# Designing an antibody against a DUF1659 protein from Dellaglioa algida

The target was a DUF1659 domain-containing protein from Dellaglioa algida: MSKTWVKTNVIVEGLSTDGVERKRSFANITENASNEAIAQLGATVASLTGDNTVKMTIRTESSILA

The starting antibody Fv, numbered sequentially along its heavy chain (HC) and light chain (LC), was: VH: QVQLQESGPGLVKPSETLSLTCTVSGGSISSSYDTWGWIRQPPGKGLEWIGSIYYTGSTNYNPSLKSRVTISVDTSKNQFSLKMNSMTAADTAVYYCARGAPYYPSPNEIVFPSKFDYWGQGTLVTVSS VL: QSALTQPPSVSGAPGQRVAISCTGSSAYIGDDNSVHWYQQLPRTAPKLLIYGNSNRPSGVPDRFSGSQSGTSASLVITGLQPEDEADYFCQSRVNIGPNGVFGTGTKVTVL

Structure prediction before any mutation:
């Protein structure tokens, strides 16, 4: 039984200074992206949007072959 | 070991601008995951967060102070700075700089805002004519 | 309403248990492991004491413990010692609002 990486997505949860919550989904994250590189995406989103990045969720999809 | 040290004048006249610098040693401010914050404490009072900055220049400010605060970063000097305009006696406080580090509760989660795990010693700023 | 509220002071004799509450709205305290606590000894900078509700950094004795329920968090000190006499501050999960980052502070007095 083998497991083959398919894709990684990251959900960036932002919070504006007036308390508005926003979620942004990012596809095409490389298989070997470090937690530090993914956290840098959160910092970049904060810089571009003016929101605070408050949480990031990493979702990895793999296929299983028998 | 990360160490932070505040520097700047201890006395500021009313209506003038406070300018403080925090020098980071034992680690790099260009580590893109941390935030670099300013917190103040009036004598005998509690802690008030002023604002924080990522190394990219992205800032977050306490809304009650935002109109008169500017935080900046100079990665080549491993420093970040605070400017606060229109100082009054109510701004007399010990000013701290601190590192905010992210928290990883699980392999798939990164939580912000970060814990302040390293603090400078603080510098007293008195606003007096 | 939007502040993180702590009792102004608590006291105990050496060896006793004291508890410090930190209460706010759901905007500041929720079920996401984000409450941090700081100890400030007299005339010193604050020090991280507890992070993520209940985790102790290296060097913090196990007599310090934290928990969260609903919109309230608690710091408990068991086996109270004279060196625990300090101010204690909680911190919210977000850096917003004029007083929403830090609680109002609690002075612990050892009798």
């Amino acid at each position: 039984m083998s497991k083959t990486w398919v894709k990684t997505n990251v959900i960036v949860e932002g919070l504006s200074t007036d308390g508005v919550e926003r979620k942004r989904s990012f596809a095409n994250i490389t298989e070997n992206a470090s937690n530090e590189a993914i956290a840098q995406l959160g910092a970049t989103v904060a810089s571009l949007t003016g929101d605070n990045t408050v949480k990031m969720t990493i979702r990895t999809e793999s296929s299983i072959l028998a | 070991q990360v160490q932070l040290q505040e520097s700047g004048p201890g006395l500021v006249k009313p209506s003038e601008t406070l300018s403080l610098t925090c020098t980071v040693s034992g680690g790099s401010i260009s580590s893109s995951y941390d935030t670099w914050g300013w917190i103040r404490q009036p004598p005998g009072k509690g802690l008030e967060w002023i604002g924080s900055i990522y190394y990219t220049g992205s800032t977050n400010y306490n809304p009650s102070l935002k109109s008169r605060v500017t935080i900046s970063v100079d990665t080549s000097k491993n420093q970040f700075s605070l400017k606060m305009n229109s100082m009054t006696a109510a701004d007399t406080a010990v000013y701290y700089c601190a590192r905010g580090a992210p928290y990883y509760p699980s392999p798939n989660e990164i939580v912000f805002p970060s814990k302040f795990d390293y603090w400078g010693q603080g510098t007293l700023v008195t606003v007096s004519s | 309403q939007s502040a993180l509220t702590q009792p102004p002071s608590v006291s105990g004799a050496p060896g006793q248990r004291v508890a410090i509450s930190c209460t706010g709205s759901s905007a500041y305290i929720g079920d996401d492991n984000s409450v941090h606590w700081y100890q400030q000894l007299p005339r010193t900078a604050p020090k991280l004491l507890i992070y993520g509700n209940s985790n102790r950094p290296s060097g913090v004795p196990d007599r310090f413990s934290g928990s969260q329920s609903g919109t309230s968090a608690s710091l408990v000190i068991t086996g109270l010692q004279p060196e625990d006499e300090a101010d204690y501050f909680c911190q919210s999960r977000v850096n917003i609002g004029p007083n929403g980052v830090f609680g109002t502070g609690t002075k612990v007095t050892v009798l």

Every structure and every effect on binding described here came from computation, not from an experiment.

## HC Asn108Phe/Phe112Asn

The first variant exchanged two residues in the third heavy-chain loop, CDR-H3. HC Asn108 had formed a backbone-to-backbone hydrogen bond with target Ile58. HC Phe112 had bonded the same way to target Val54 while resting against target Thr53, Val54 and Met56.

The variant scored below the starting design, and its position on the target was uncertain. Backbone bonds can often survive a change of side chain, so the likelier cost was trading a large nonpolar ring for a small polar amide at HC 112, although the two substitutions were not separated.

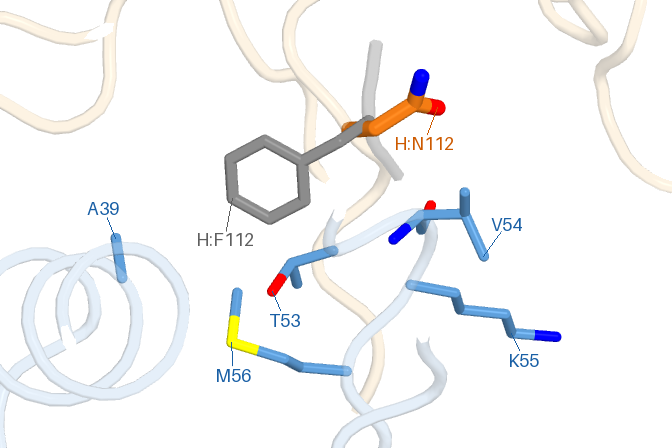
HC Phe112Asn near target Thr53, Val54 and Met56, with the old side chain in gray, the new one in orange and the target's residues in blue. Throughout, dashed lines are the polar contacts of just the one model drawn; a bond that most other predictions lack is treated as absent in the text.

## HC Tyr33Phe/Glu109Asp

HC Tyr33, in CDR-H1, had lain against target Glu36 and Ala39 and hydrogen-bonded to the Glu36 backbone. HC Glu109, in CDR-H3, had made a salt bridge with target Lys55.

Predicted affinity was lower, and no reliable binding mode emerged. Both substitutions looked conservative, but phenylalanine lacks tyrosine's hydroxyl, and aspartate holds its charge one carbon closer to the backbone. Either could have cost a polar contact.

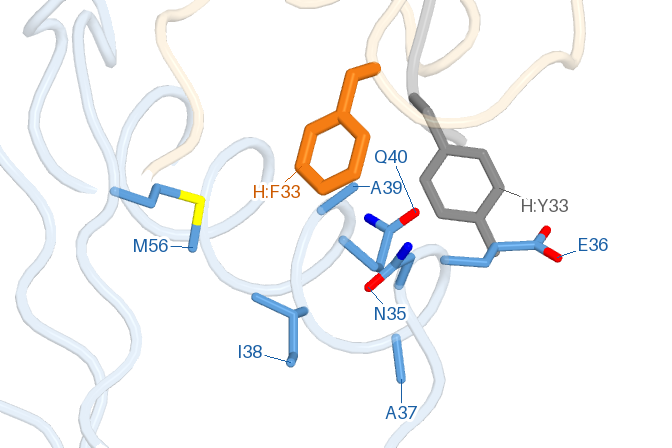
HC Tyr33Phe beside target Asn35, Glu36 and Ala39.

## HC Ser32Gln/Tyr54His/Tyr55Trp

HC Ser32 had only grazed target Glu36. In CDR-H2, HC Tyr54 had sat against Ala43 on the target's helix, while HC Tyr55 had no consistent contact.

This variant was predicted to bind more weakly and could not be placed with confidence. Histidine may have covered the small nonpolar alanine less well, or the larger glutamine and tryptophan may have crowded the helix. The starting design remained the running best.

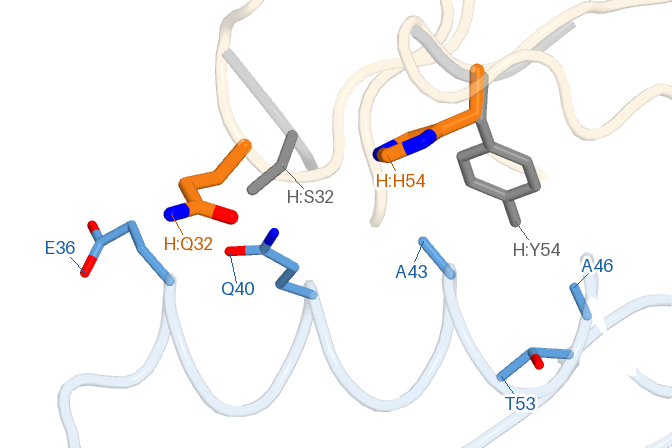
HC Ser32Gln and Tyr54His, laid onto the earlier design's pose, near target Glu36, Gln40 and Ala43.

## HC Ser58Met/Pro113Asp

Neither HC Ser58, in CDR-H2, nor HC Pro113, in CDR-H3, had made lasting contact with the target.

The pair scored above the starting design and became the running best. The antibody shifted on the target, and HC Met58 reached Gly50 in a target loop, while HC Asp113 stayed out of contact. Methionine's length plausibly bridged a gap that serine could not, but removing the proline may also have let CDR-H3 settle differently.

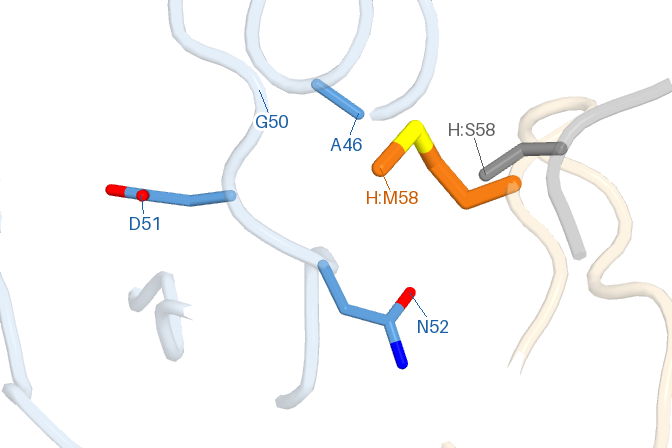
HC Ser58Met, with the old binder laid onto the new pose, near target Ala46, Gly50, Asp51 and Asn52.

## HC Ile110Val/Phe112Tyr

HC Ile110 had paired its backbone with that of target Met56. HC Phe112 had kept its bond to target Val54 and its packing along the same strand.

Predicted affinity was far lower, with no dependable model of the complex. One substitution removed a methyl group and the other added a hydroxyl. Such a large response to small changes suggested a close fit here, without revealing which residue was responsible.

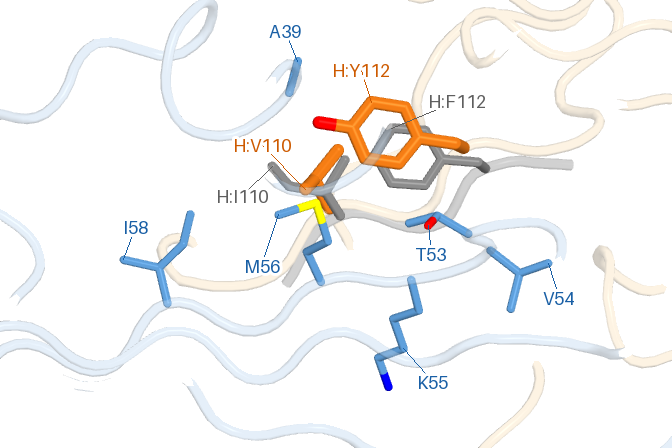
HC Phe112Tyr and Ile110Val near target Ala39, Thr53, Val54 and Met56.

## HC Tyr33Ser/Tyr55Phe/Ile110Val

In the shifted pose, HC Tyr33 had rested on target Asn35 and Ala39. HC Tyr55 had also touched target Ala39 and hydrogen-bonded to its backbone, and HC Ile110 had bonded to the target Met56 backbone.

The variant scored below the running best. HC Ser33 only brushed target Ala39, and HC Phe55 lost steady contact. HC Val110 preserved the backbone bond, and HC Asn108 gained packing against target Ile58. Since the strand pairing held, the loss probably came from a poorer grip on the helix.

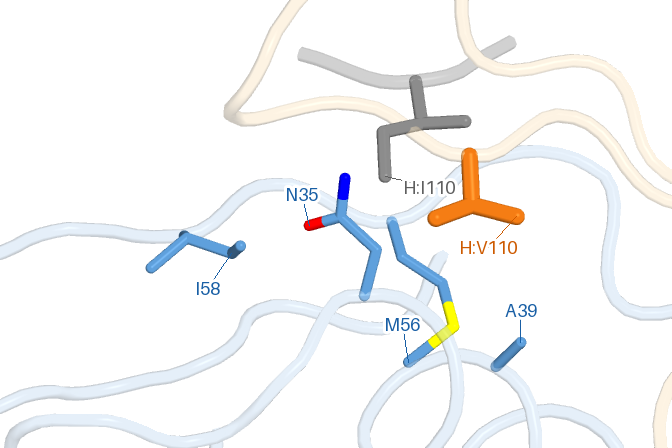
HC Ile110Val near target Asn35, Ala39, Met56 and Ile58.

## HC Phe112Tyr

This substitution, now made alone, added a hydroxyl to the ring that had packed against target Thr53, Val54 and Met56.

The variant was predicted to bind much more weakly, and its placement became unreliable. The ring probably occupied a snug, largely nonpolar site, where a hydroxyl would either clash or be buried without a partner. That reading also fitted the earlier asparagine at this position, and tyrosine alone was enough to account for the drop seen with HC Ile110Val/Phe112Tyr.

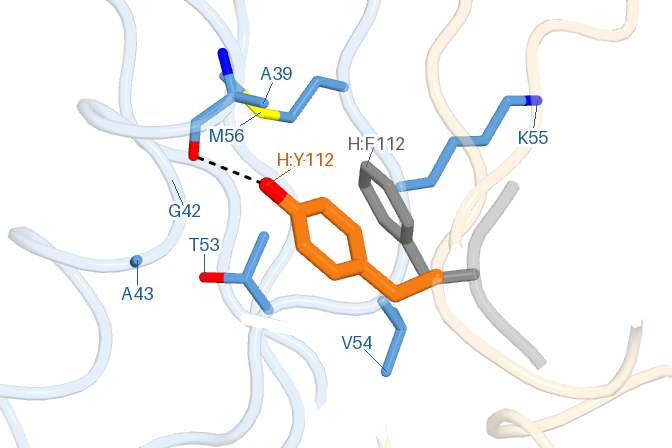
HC Phe112Tyr among target Ala39, Gly42, Ala43, Thr53 and Met56.

## HC Ser32Ala/Tyr33Phe/Asn108Glu

HC Ser32 had no regular contact in the running best. HC Tyr33 had touched target Asn35 and Ala39, and HC Asn108 had bonded through its backbone to target Ile58.

Predicted affinity was lower. HC Ala32 made a glancing contact with target Ala39, and HC Phe33 kept that alanine but lost target Asn35. HC Glu108 retained the backbone bond. The missing tyrosine hydroxyl was a plausible cause, though the new negative charge could also have contributed.

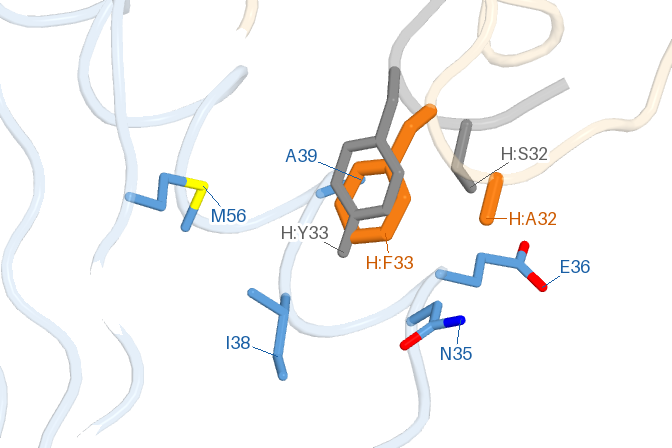
HC Tyr33Phe and Ser32Ala beside target Asn35, Glu36 and Ala39.

## LC Arg93Asp

This substitution reversed a charge in CDR-L3, where LC Arg93 had made no persistent contact with the target.

It scored far below the running best and left the binding mode unresolved. Contacts with the target did not explain this. The arginine may have supported the antibody's own loops or provided a useful charge near the interface.

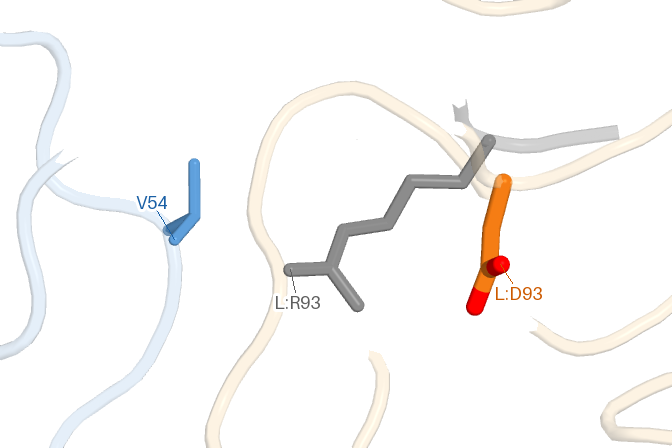
LC Arg93Asp, laid onto the earlier design's pose, with target Val54.

## HC Tyr33Arg/Thr35Ala and LC Asn95Asp

HC Tyr33 had covered target Asn35 and Ala39, and HC Thr35 had no stable contact. LC Asn95, in CDR-L3, had lightly touched target Glu21.

The variant was predicted to bind far more weakly, with no trustworthy pose. Arginine replaced a flat ring with a flexible, charged chain, and aspartate put a negative charge near a target glutamate. Both were plausible penalties, but neither was tested alone.

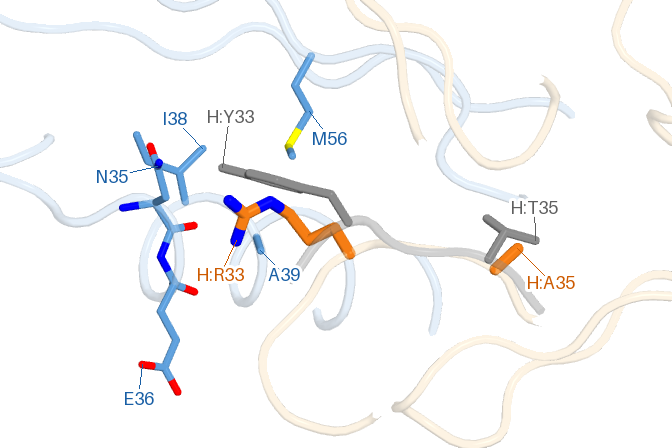
HC Tyr33Arg and Thr35Ala, laid onto the earlier design's pose, near target Asn35, Glu36 and Ala39.

## HC Tyr33Gly/Met58Ser/Phe112Tyr

All three original residues had packed against the target: HC Tyr33 on Asn35 and Ala39, HC Met58 on Gly50, and HC Phe112 on Thr53, Val54 and Met56.

Predicted affinity fell sharply, and the complex could not be modelled convincingly. HC Phe112Tyr had already produced a large drop by itself, so this variant said little about the additional cost of stripping back the other two side chains.

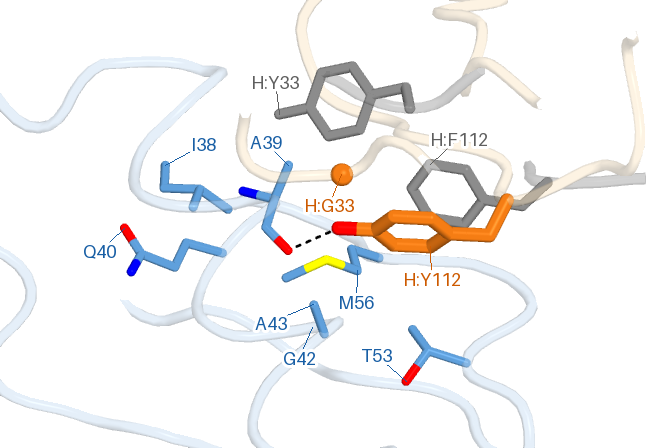
HC Phe112Tyr and Tyr33Gly near target Ala39, Ala43, Thr53 and Met56.

## HC Tyr55His/Val111Ala and LC Asn95Met

HC Tyr55 had packed against target Ala39 and bonded to its backbone. HC Val111 had leaned on target Lys55, and LC Asn95 had skimmed target Glu21.

This combination scored far below the running best and gave no clear pose. Histidine may have been too short to make the tyrosine's hydrogen bond, and alanine would cover less of the lysine's hydrocarbon chain. The methionine's share was unknown.

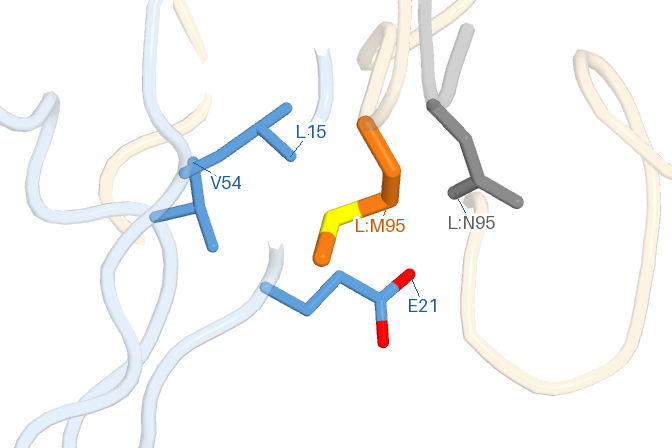
LC Asn95Met near target Leu15, Glu21 and Val54.

## HC Ile110Pro

HC Ile110 had joined CDR-H3 to target Met56 through backbone hydrogen bonding.

With proline there, predicted affinity was far lower and the antibody's position was in doubt. Proline has no backbone NH to donate, and its ring restricts the shape of the chain. It probably disrupted the strand pairing, which valine at the same position had been able to maintain.

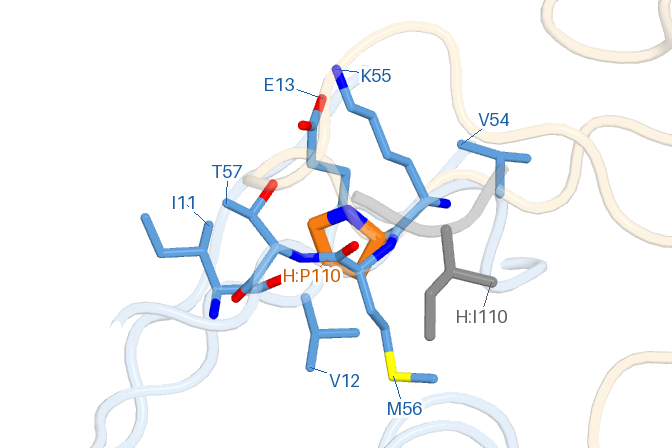
HC Ile110Pro, laid onto the earlier design's pose, near target Lys55, Met56 and Thr57.

## HC Ile110Val/Phe112Tyr and LC Asn95Asp

HC Ile110 and Phe112 had held the target strand at Met56 and Val54, with the phenylalanine also covering target Thr53. LC Asn95 had made only a marginal contact with target Glu21.

The variant was predicted to bind much more weakly, again without a settled pose. As in every variant carrying HC Tyr112, the loss was large, so the light-chain substitution could not be judged separately.

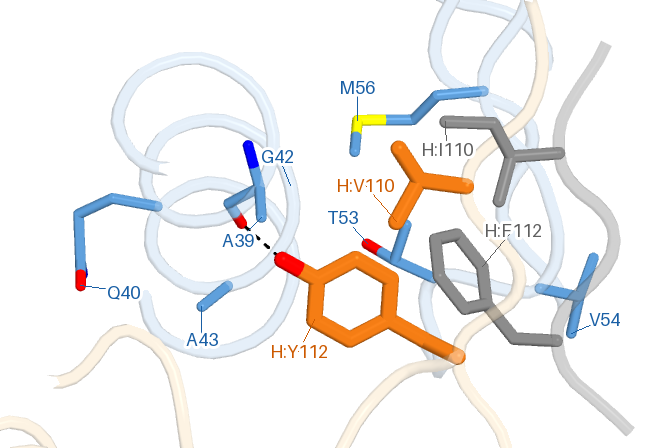
HC Phe112Tyr and Ile110Val near target Ala39, Ala43, Thr53 and Met56.

## HC Thr35Pro

HC Thr35, two positions along CDR-H1 from HC Tyr33, had no sustained contact with the target.

The variant was predicted to bind more tightly and became the running best. The proline itself made no steady contact either, but HC Tyr33 left target Ala39 and settled against target Ala43, Ala46 and Thr53. Proline probably reshaped or stiffened the loop so that the tyrosine could touch both helix and strand. Unlike HC 110, this position had no backbone bond to the target to lose.

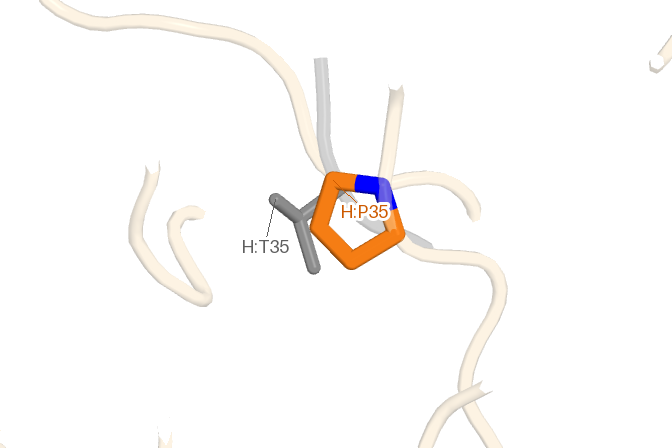
HC Thr35Pro, with no target residue close enough to be drawn.

## HC Met58Asn/Val111Ile and LC Pro98His

HC Met58 had by now spread across target Gly50, Asp51 and Asn52. HC Val111 had packed on target Lys55, and LC Pro98 had lightly brushed target Asn52 and Val54.

The variant scored above the running best and replaced it. HC Asn58 packed against target Ala46 and hydrogen-bonded to the backbones of target Ala46, Gly50 and Asp51. HC Ile111 only grazed target Val54 and Lys55, and LC His98 had no steady contact.

Elsewhere, HC Thr59 gained a backbone hydrogen bond to target Asn52 as HC Asn60 lost its bond to that residue. HC Lys66, in the framework, bonded to the target Thr17 backbone, and LC Ile96 reached target Glu13. An amide suits the exposed backbone where a helix ends in a loop, offering more reach than serine and hydrogen bonding that methionine largely lacks. HC Asn58 was therefore a likely contributor, though it was never isolated.

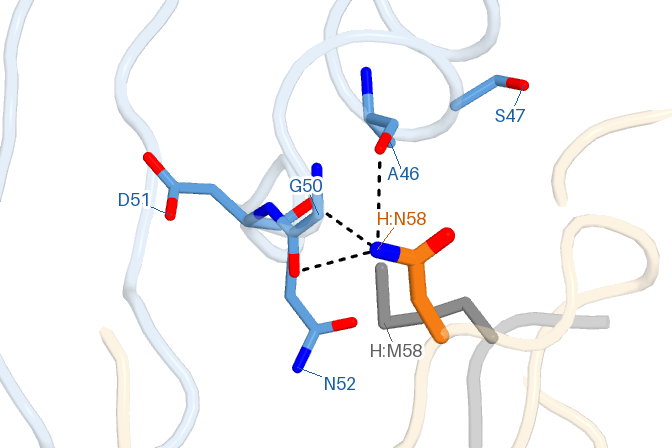
HC Met58Asn near target Ala46, Gly50, Asp51 and Asn52.

## What this target wants from a binder

That variant was the best overall. It differed from the start by HC Thr35Pro/Ser58Asn/Val111Ile/Pro113Asp and LC Pro98His. Its predicted affinity was far higher than the starting design's, and its modelled interface was moderately confident.

Its sequence was: VH: QVQLQESGPGLVKPSETLSLTCTVSGGSISSSYDPWGWIRQPPGKGLEWIGSIYYTGNTNYNPSLKSRVTISVDTSKNQFSLKMNSMTAADTAVYYCARGAPYYPSPNEIIFDSKFDYWGQGTLVTVSS VL: QSALTQPPSVSGAPGQRVAISCTGSSAYIGDDNSVHWYQQLPRTAPKLLIYGNSNRPSGVPDRFSGSQSGTSASLVITGLQPEDEADYFCQSRVNIGHNGVFGTGTKVTVL

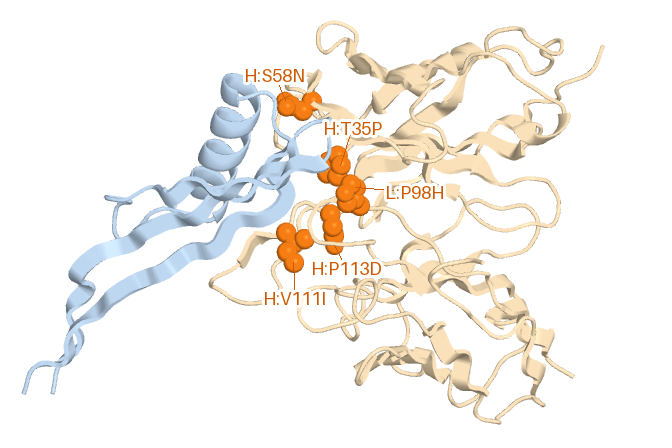
The whole final complex, with the target in pale blue, the binder in pale orange and the side chains that differ from the start as orange spheres.

The predictions favored a CDR-H3 that ran along the target's strand, with the backbones of HC 108, 110 and 112 bonded to target Ile58, Met56 and Val54. HC 112 called for phenylalanine, packed against target Ala39, Thr53, Val54 and Met56. The best design also kept a branched nonpolar residue at HC 110, against target Ile38 and Ala39, and a glutamate at HC 109, paired with target Lys55.

Along the helix, the models preferred tyrosine at HC 33, helped by proline at HC 35, so that it covered target Ala43 and Ala46 and bonded to the target Thr53 backbone. HC Tyr55 ended up hydrogen-bonded to target Gln40. Every variant that replaced either tyrosine scored lower, though always alongside other substitutions. At the helix's end, the best design used an amide at HC 58 to engage the target's backbone, while LC Ile96 added packing on target Glu13, Glu21 and Val54.

The clearest things to avoid, each predicted to weaken binding greatly on its own, were a hydroxyl on the HC 112 ring, proline at HC 110 and aspartate in place of LC Arg93.